Side-chain changes in a minibinder against a DUF218 protein

The target was a DUF218 domain-containing protein from Pseudoalteromonas phenolica, or possibly one domain of it: MSKAIVLLGGPNNAQGELSEIVKSRCQTTFEYHLNYPELKILCTGGFGAHFNVTEHAHADYVKAYLKVLGVPHTQFLPIAESRFTLEDALLTQPTLKQAAISEIVLITSSFHMKRAKYIFNRLCPELLLKCVEAPTPVCEHELEKLLAHEIRALQREAENIDMLLADIGTKAQ

The starting design was a 63-residue minibinder: MSKEEKRRDYLKEQLKKATNLEEARKILDALFELDEKFGVLTNRDFAEVMAIYSKVIEKEANQ

Backbone model:
Amino acid sequence: MSKAIVLLGGPNNAQGELSEIVKSRCQTTFEYHLNYPELKILCTGGFGAHFNVTEHAHADYVKAYLKVLGVPHTQFLPIAESRFTLEDALLTQPTLKQAAISEIVLITSSFHMKRAKYIFNRLCPELLLKCVEAPTPVCEHELEKLLAHEIRALQREAENIDMLLADIGTKAQ
Amino acid sequence: MSKEEKRRDYLKEQLKKATNLEEARKILDALFELDEKFGVLTNRDFAEVMAIYSKVIEKEANQ
Repeated sequence: MSKAIVLLGGPNNAQGELSEIVKSRCQTTFEYHLNYPELKILCTGGFGAHFNVTEHAHADYVKAYLKVLGVPHTQFLPIAESRFTLEDALLTQPTLKQAAISEIVLITSSFHMKRAKYIFNRLCPELLLKCVEAPTPVCEHELEKLLAHEIRALQREAENIDMLLADIGTKAQ
Repeated sequence: MSKEEKRRDYLKEQLKKATNLEEARKILDALFELDEKFGVLTNRDFAEVMAIYSKVIEKEANQ
């Protein structure tokens, strides 16, 4: 198995209910998996005061939703309990490495894909990435807020990743 | 150096000593909580902390 789907999570409410943004990611993942049923799915998302305050990992709610849509329980790789996008890239690496995965289908919302792709390319340079965007089902005003946040986050994260890679002794190649 | 900055530096040193992912995540949670309350992590601090964390993750993955 050299290829898998990586589905990026988002915040859930205090009742463990997925947002419409995350449900859109799940629907896109389900439809992609229908066409490529041999690919297993790695769901991300753990716990955090601004992410998930429930007793179950966000990724476990995502898996439950995908199972309801019709994804067999055998199709899931171990979850990554990440709290933010940089951690998504770091915490998926153990699972991907153990499963000998060299290529991923990265699934996230259209508003977030640029930043997610950048982070995975920089932190996981040995992975081949295929990016599959989910629709972002929000009004234009909310979308503008999401995009503004993405721009600020990417600028800060690009600087942080440069310093991070220098600290661990990895040369850019 | 403020009390909060000293606490930050203490937690950064404890993170360097962490031997497993569970321990490292607890220390990282404390660092992020401190930063949320007092804004004590510079971008350089964040990068250093994440570099240490990345090495712990990599070590656990190879076991």

Nothing was tested at the bench; all structures and effects on binding were computed.

The binder rested on the target through helices 2 and 3. On helix 2, R25 and D29 formed salt bridges with target E87 and R83 respectively, and F32 lay against target R83 and F84. Along helix 3, M50, S54 and I57 covered a hydrophobic stretch made of target F84, L90, L91 and P94, while Y53 hydrogen-bonded to target E87. The same helix also met the target between N160 and I168.

1. F46→W, in helix 3, was predicted to be very damaging. The phenylalanine had rested against target N160, and with tryptophan the binder could not be placed reliably. The larger ring probably lacked room.

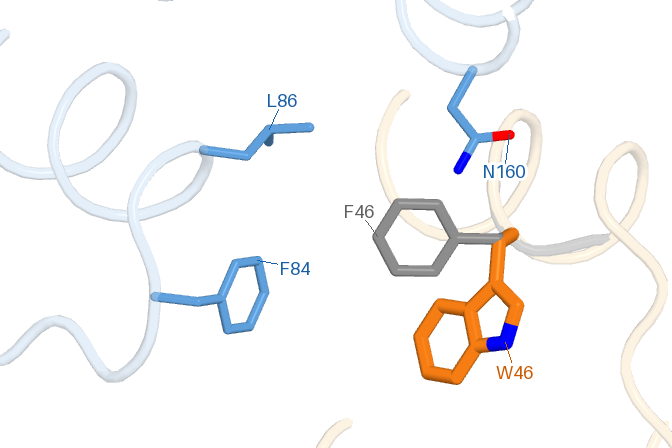
F46→W overlaid on the earlier pose, with the old side chain gray, the new one orange, and target F84, L86 and N160 blue. Here and below, any dashes link polar atoms that lie close in one sampled model; some don't hold up in repeat predictions, and the text doesn't count them.

2. N62→Y, at the end of helix 3, was predicted to be tolerated. Tyrosine kept the hydrogen bond to target K97 and also leaned on that lysine, but the added contact brought no clear benefit, so N62 stayed.

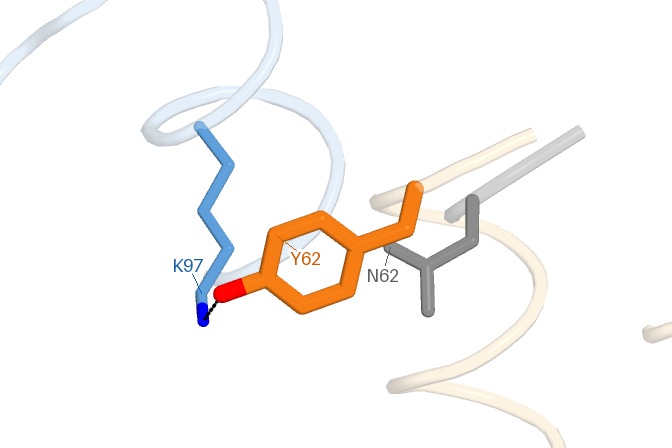
N62→Y beside target K97.

3. With Y53→K, in helix 3, computed binding went down sharply. Tyrosine had both lain against target E87 and hydrogen-bonded to it, whereas the mutant had no dependable pose. Although lysine could in principle pair with glutamate, it apparently could not replace the ring and its hydroxyl.

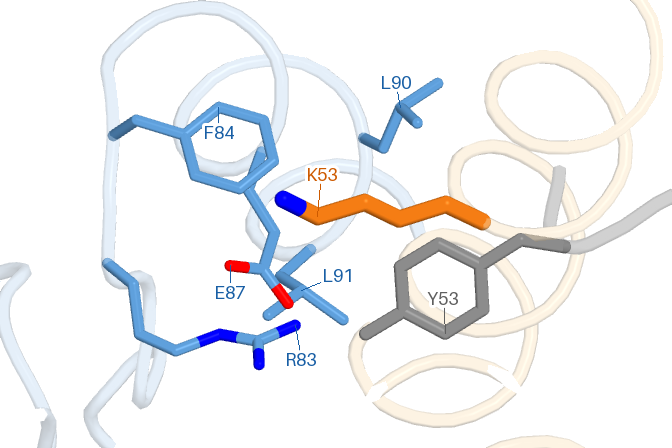
Y53→K overlaid on the earlier pose, near target R83, F84, E87, L90 and L91.

4. R44→M and A47→W, both in helix 3, were together predicted to be damaging. R44 had formed a salt bridge with target D167, and A47 had touched target M163. The mutant's placement was uncertain, which could reflect the lost charge, the added bulk or both.

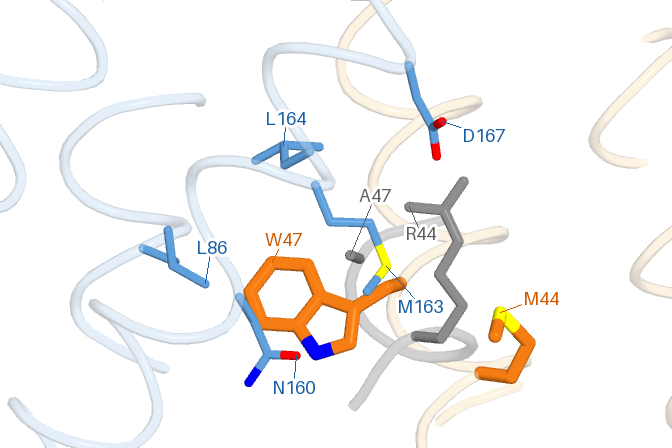
R44→M and A47→W with target L86, N160, M163, L164 and D167.

5. With A47→V, computed binding went up greatly. Where alanine had met only target M163, valine reached target N160 and L164 as well, suggesting that a small branched side chain filled spare space. Binder L21 also gained contact with target L91, while F46 drew away from target N160. This mutant became the current lead.

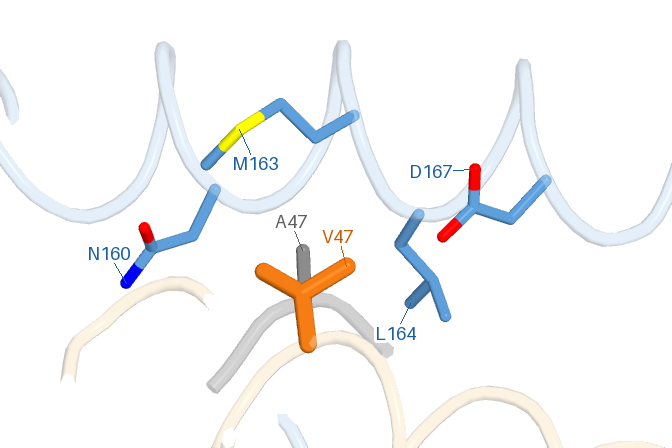
A47→V with target N160, M163, L164 and D167.

6. R44→E and A61→K, at opposite ends of helix 3, were predicted to be severely damaging. No convincing complex emerged. Glutamate may have repelled target D167, the arginine's former partner, and lysine may have fitted poorly where alanine had met target P94; the effects were not separated.

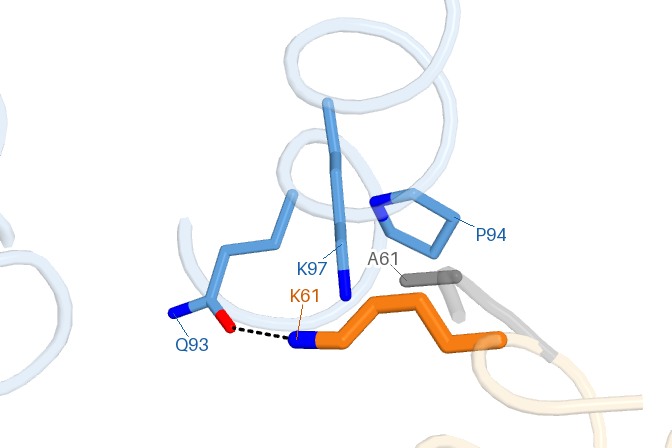
A61→K near target Q93, P94 and K97.

7. R25→W, in helix 2, sent computed binding far down. Arginine had paired with target E87 and hydrogen-bonded to the backbone of target E81, despite lying near the target's positive R83. The mutant found no reliable pose, plausibly because a bulky neutral ring suited this acidic spot poorly.

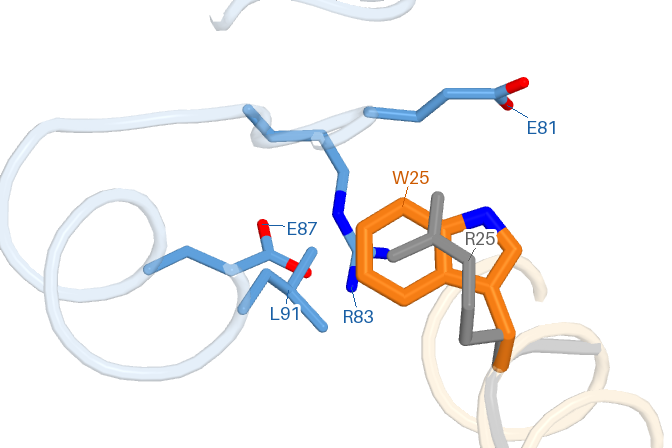
R25→W overlaid on the earlier pose, near target E81, R83, E87 and L91.

8. R44→H with E60→V, both in helix 3, was predicted to be highly damaging. Histidine gave up the salt bridge to target D167 and only grazed target M163. Valine settled on target P94, where glutamate had merely brushed target Q98, and binder F46 shifted from target F84 to N160. The lost bridge was a plausible but unproven cause.

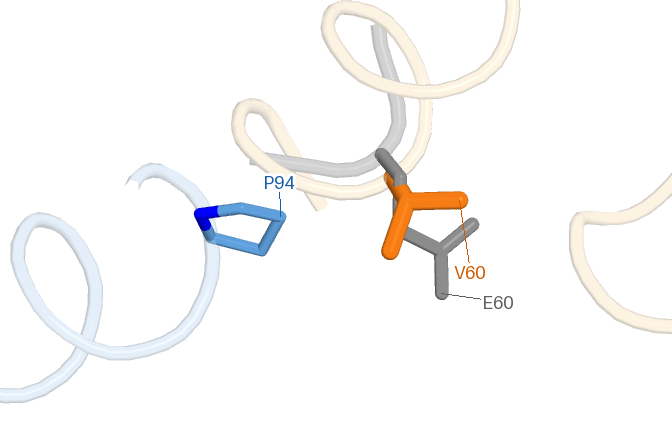
E60→V beside target P94.

9. After L21→F and R25→Q, in helix 2, computed binding went down steeply. L21 had touched target L91, R25 had held target E81 and E87, and the mutant could not be positioned with confidence. Glutamine cannot form a salt bridge, but crowding by phenylalanine might also have contributed.

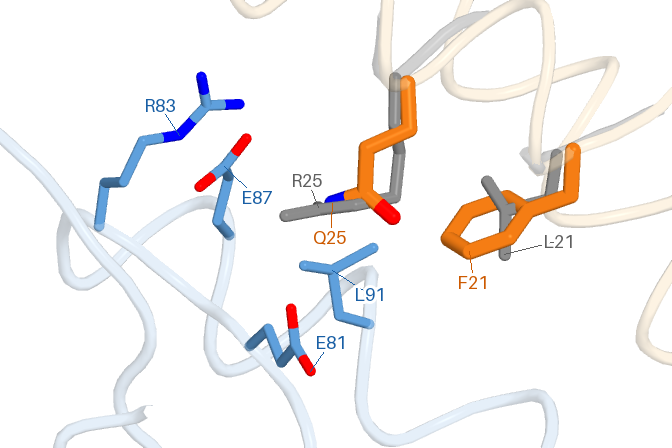
L21→F and R25→Q with target E81, R83, E87 and L91.

10. A51→K, midway along helix 3, was predicted to be damaging. Alanine had only skimmed target L164, D167 and I168, whereas lysine lay against L164 and formed a salt bridge with D167. These seemingly useful contacts did not explain the result.

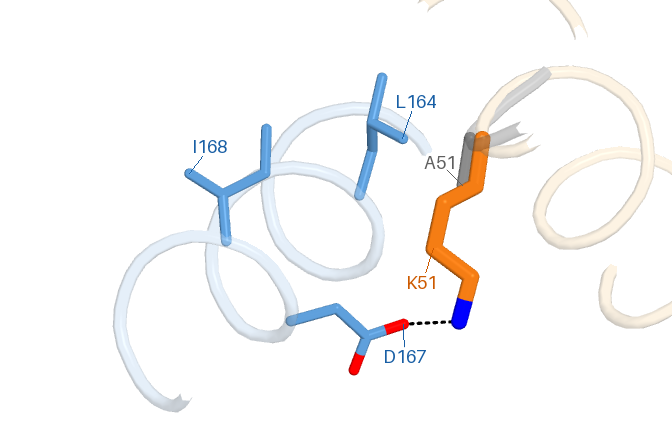
A51→K with target L164, D167 and I168.

11. I57→F, in helix 3, brought computed binding down heavily. Isoleucine had nestled among target L90, L91 and P94, and phenylalanine left the pose unresolved. Both are hydrophobic, so shape was probably what mattered.

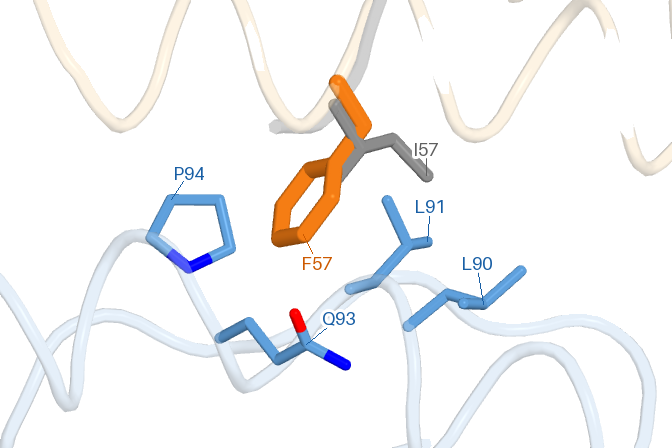
I57→F overlaid on the earlier pose, near target L90, L91, Q93 and P94.

12. L28→Q, in helix 2, was predicted to be very damaging. Leucine had scarcely reached target R83, and glutamine hydrogen-bonded to it. However, binder Y53 lost its hydrogen bond to target E87 and replaced L21 against target L91. The leucine may have helped hold its neighbours in position.

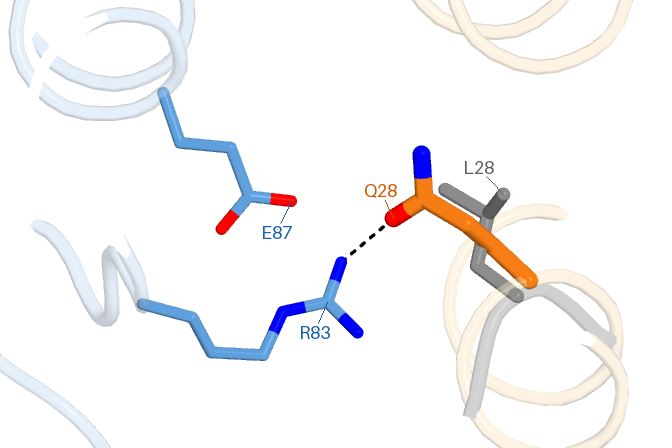
L28→Q with target R83 and E87.

13. With D29→W in helix 2 and A51→I in helix 3, computed binding went far down. The first change removed a salt bridge to target R83, and the second added bulk where alanine had lightly touched target L164, D167 and I168. No trustworthy pose remained, and either change could have been responsible.

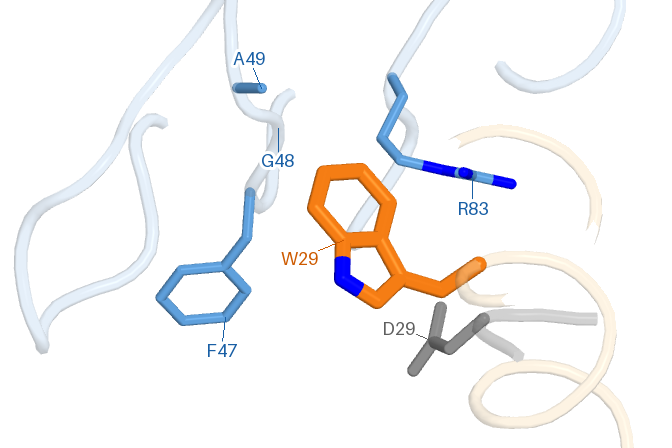
D29→W near target F47, G48, A49 and R83.

14. N43→D, early in helix 3, was predicted to be advantageous. Asparagine had made only glancing contact with target N160, while aspartate formed a salt bridge with target R156. Adding a complementary charge at nearly the same size likely explained the gain, although binder L21 lost contact with target L91. D43 joined V47 in the current lead.

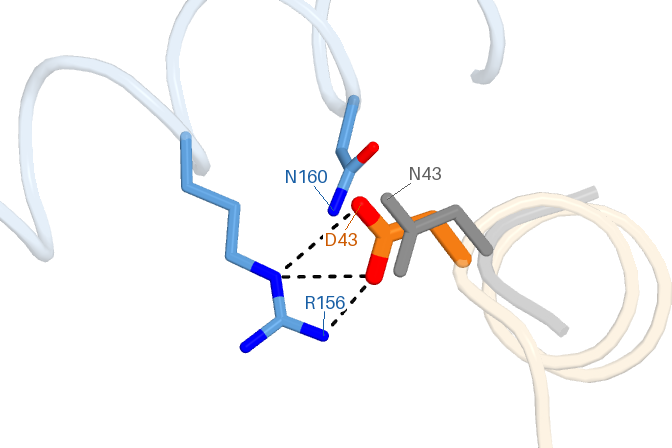
N43→D with target R156 and N160.

15. F46→I and V47→S, neighbours in helix 3, were predicted to be severely damaging. F46 had rested on target F84, and V47 on target N160, M163 and L164. The mutant had no settled placement, perhaps because losing the ring and introducing a small polar group thinned this hydrophobic patch.

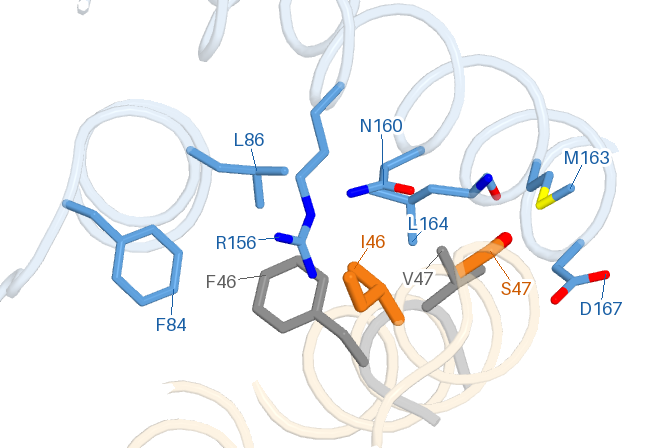
F46→I and V47→S with target F84, L86, N160, M163 and L164.

16. With E33→D, in helix 2, computed binding went down. Neither side chain touched the target consistently, and binder A61 gained contact with target K97, so the contacts left the decline unexplained.

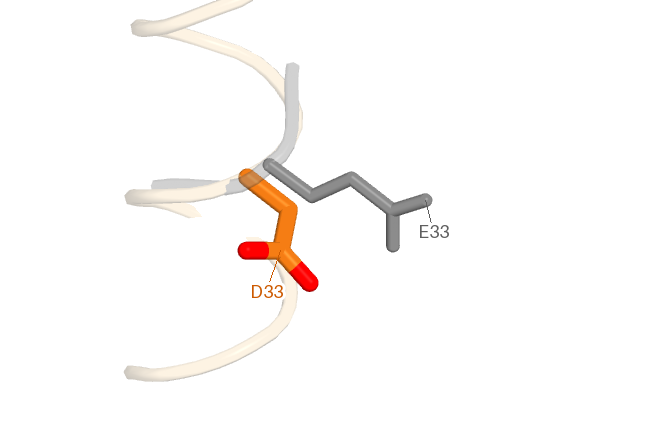
E33→D, with no target residue near enough to draw.

17. When R25→K was combined with E33→D, computed binding went up. Lysine kept the links to target E81 and E87 without arginine's close approach to the like-charged target R83. Binder D33 and E36 now formed salt bridges with that residue, and E36 moved its hydrogen bond from target H50 to the backbone of target A49. Since D33 alone had been unfavorable, lysine appeared to make the difference, perhaps by easing repulsion, though it was never tried alone. Both changes entered the current lead.

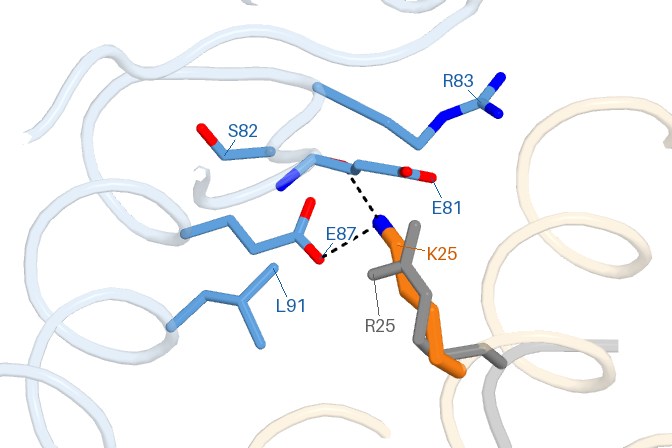
R25→K with target E81, S82, R83, E87 and L91.

18. A51→G was predicted to be tolerated. Alanine had brushed target L164 and D167, and glycine still grazed L164, suggesting that the methyl group contributed little. The current lead kept A51.

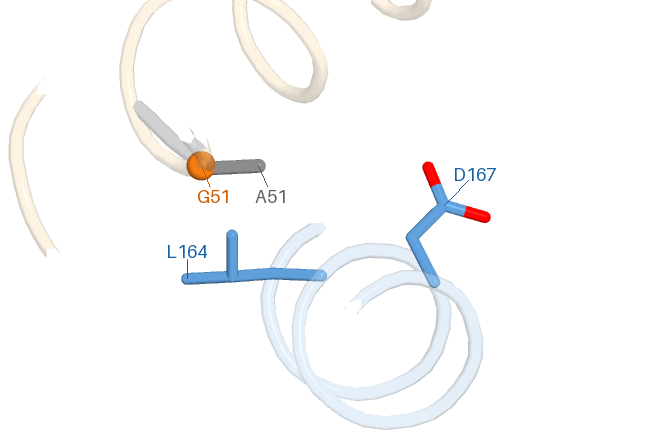
A51→G beside target L164 and D167.

19. K55→M, in helix 3, left computed binding essentially unchanged. Methionine preserved the contact with target I168 and added one with target K171. A long flexible side chain seemed sufficient, charged or not, and K55 stayed.

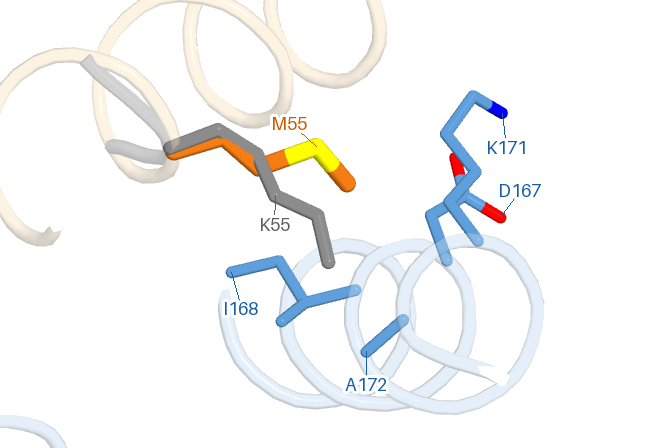
K55→M with target D167, I168, K171 and A172.

The best design overall was mutant 17, which carried R25→K, E33→D, N43→D and A47→V. Its computed binding was far above that of the start, and its interface was predicted with confidence.

Its sequence was: MSKEEKRRDYLKEQLKKATNLEEAKKILDALFDLDEKFGVLTDRDFVEVMAIYSKVIEKEANQ

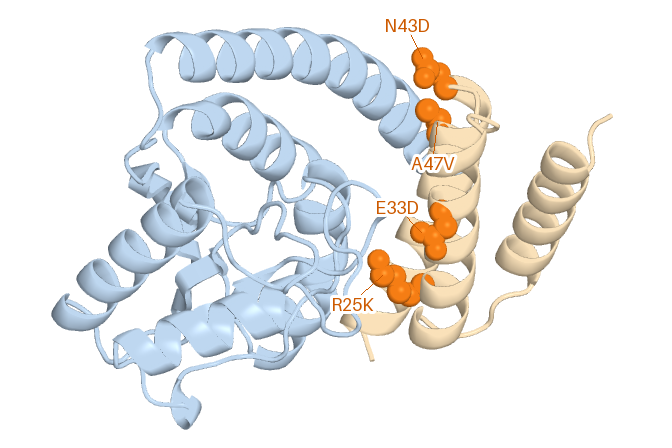
The final complex, with the target pale blue, the binder pale orange and the changed side chains as orange spheres.

For this target, the predictions favored a closely fitted hydrophobic helix with matched charges around it. On binder helix 3, that meant a small branched V47 against target N160, M163 and L164, phenylalanine at 46 near target F84 and L86, tyrosine at 53 against target E87, and isoleucine at 57 among target L90, L91 and P94. Binder F32 and M50 also covered target F84 but were never varied.

Among charges, they favored an acid at binder 43 for target R156 and a positive side chain at 25 for target E87, best as lysine together with D33, which joined D29 and E36 around target R83. Keeping R44 opposite target D167 also appeared useful, although it was only changed alongside other positions.

The predictions disfavored larger aromatic groups at binder 25, 46 and 57, lysine at 51 or 53, and glutamine in place of L28. Extra contacts at 55 and 62 made little difference, and a new hydrogen bond or salt bridge did not by itself ensure better computed binding.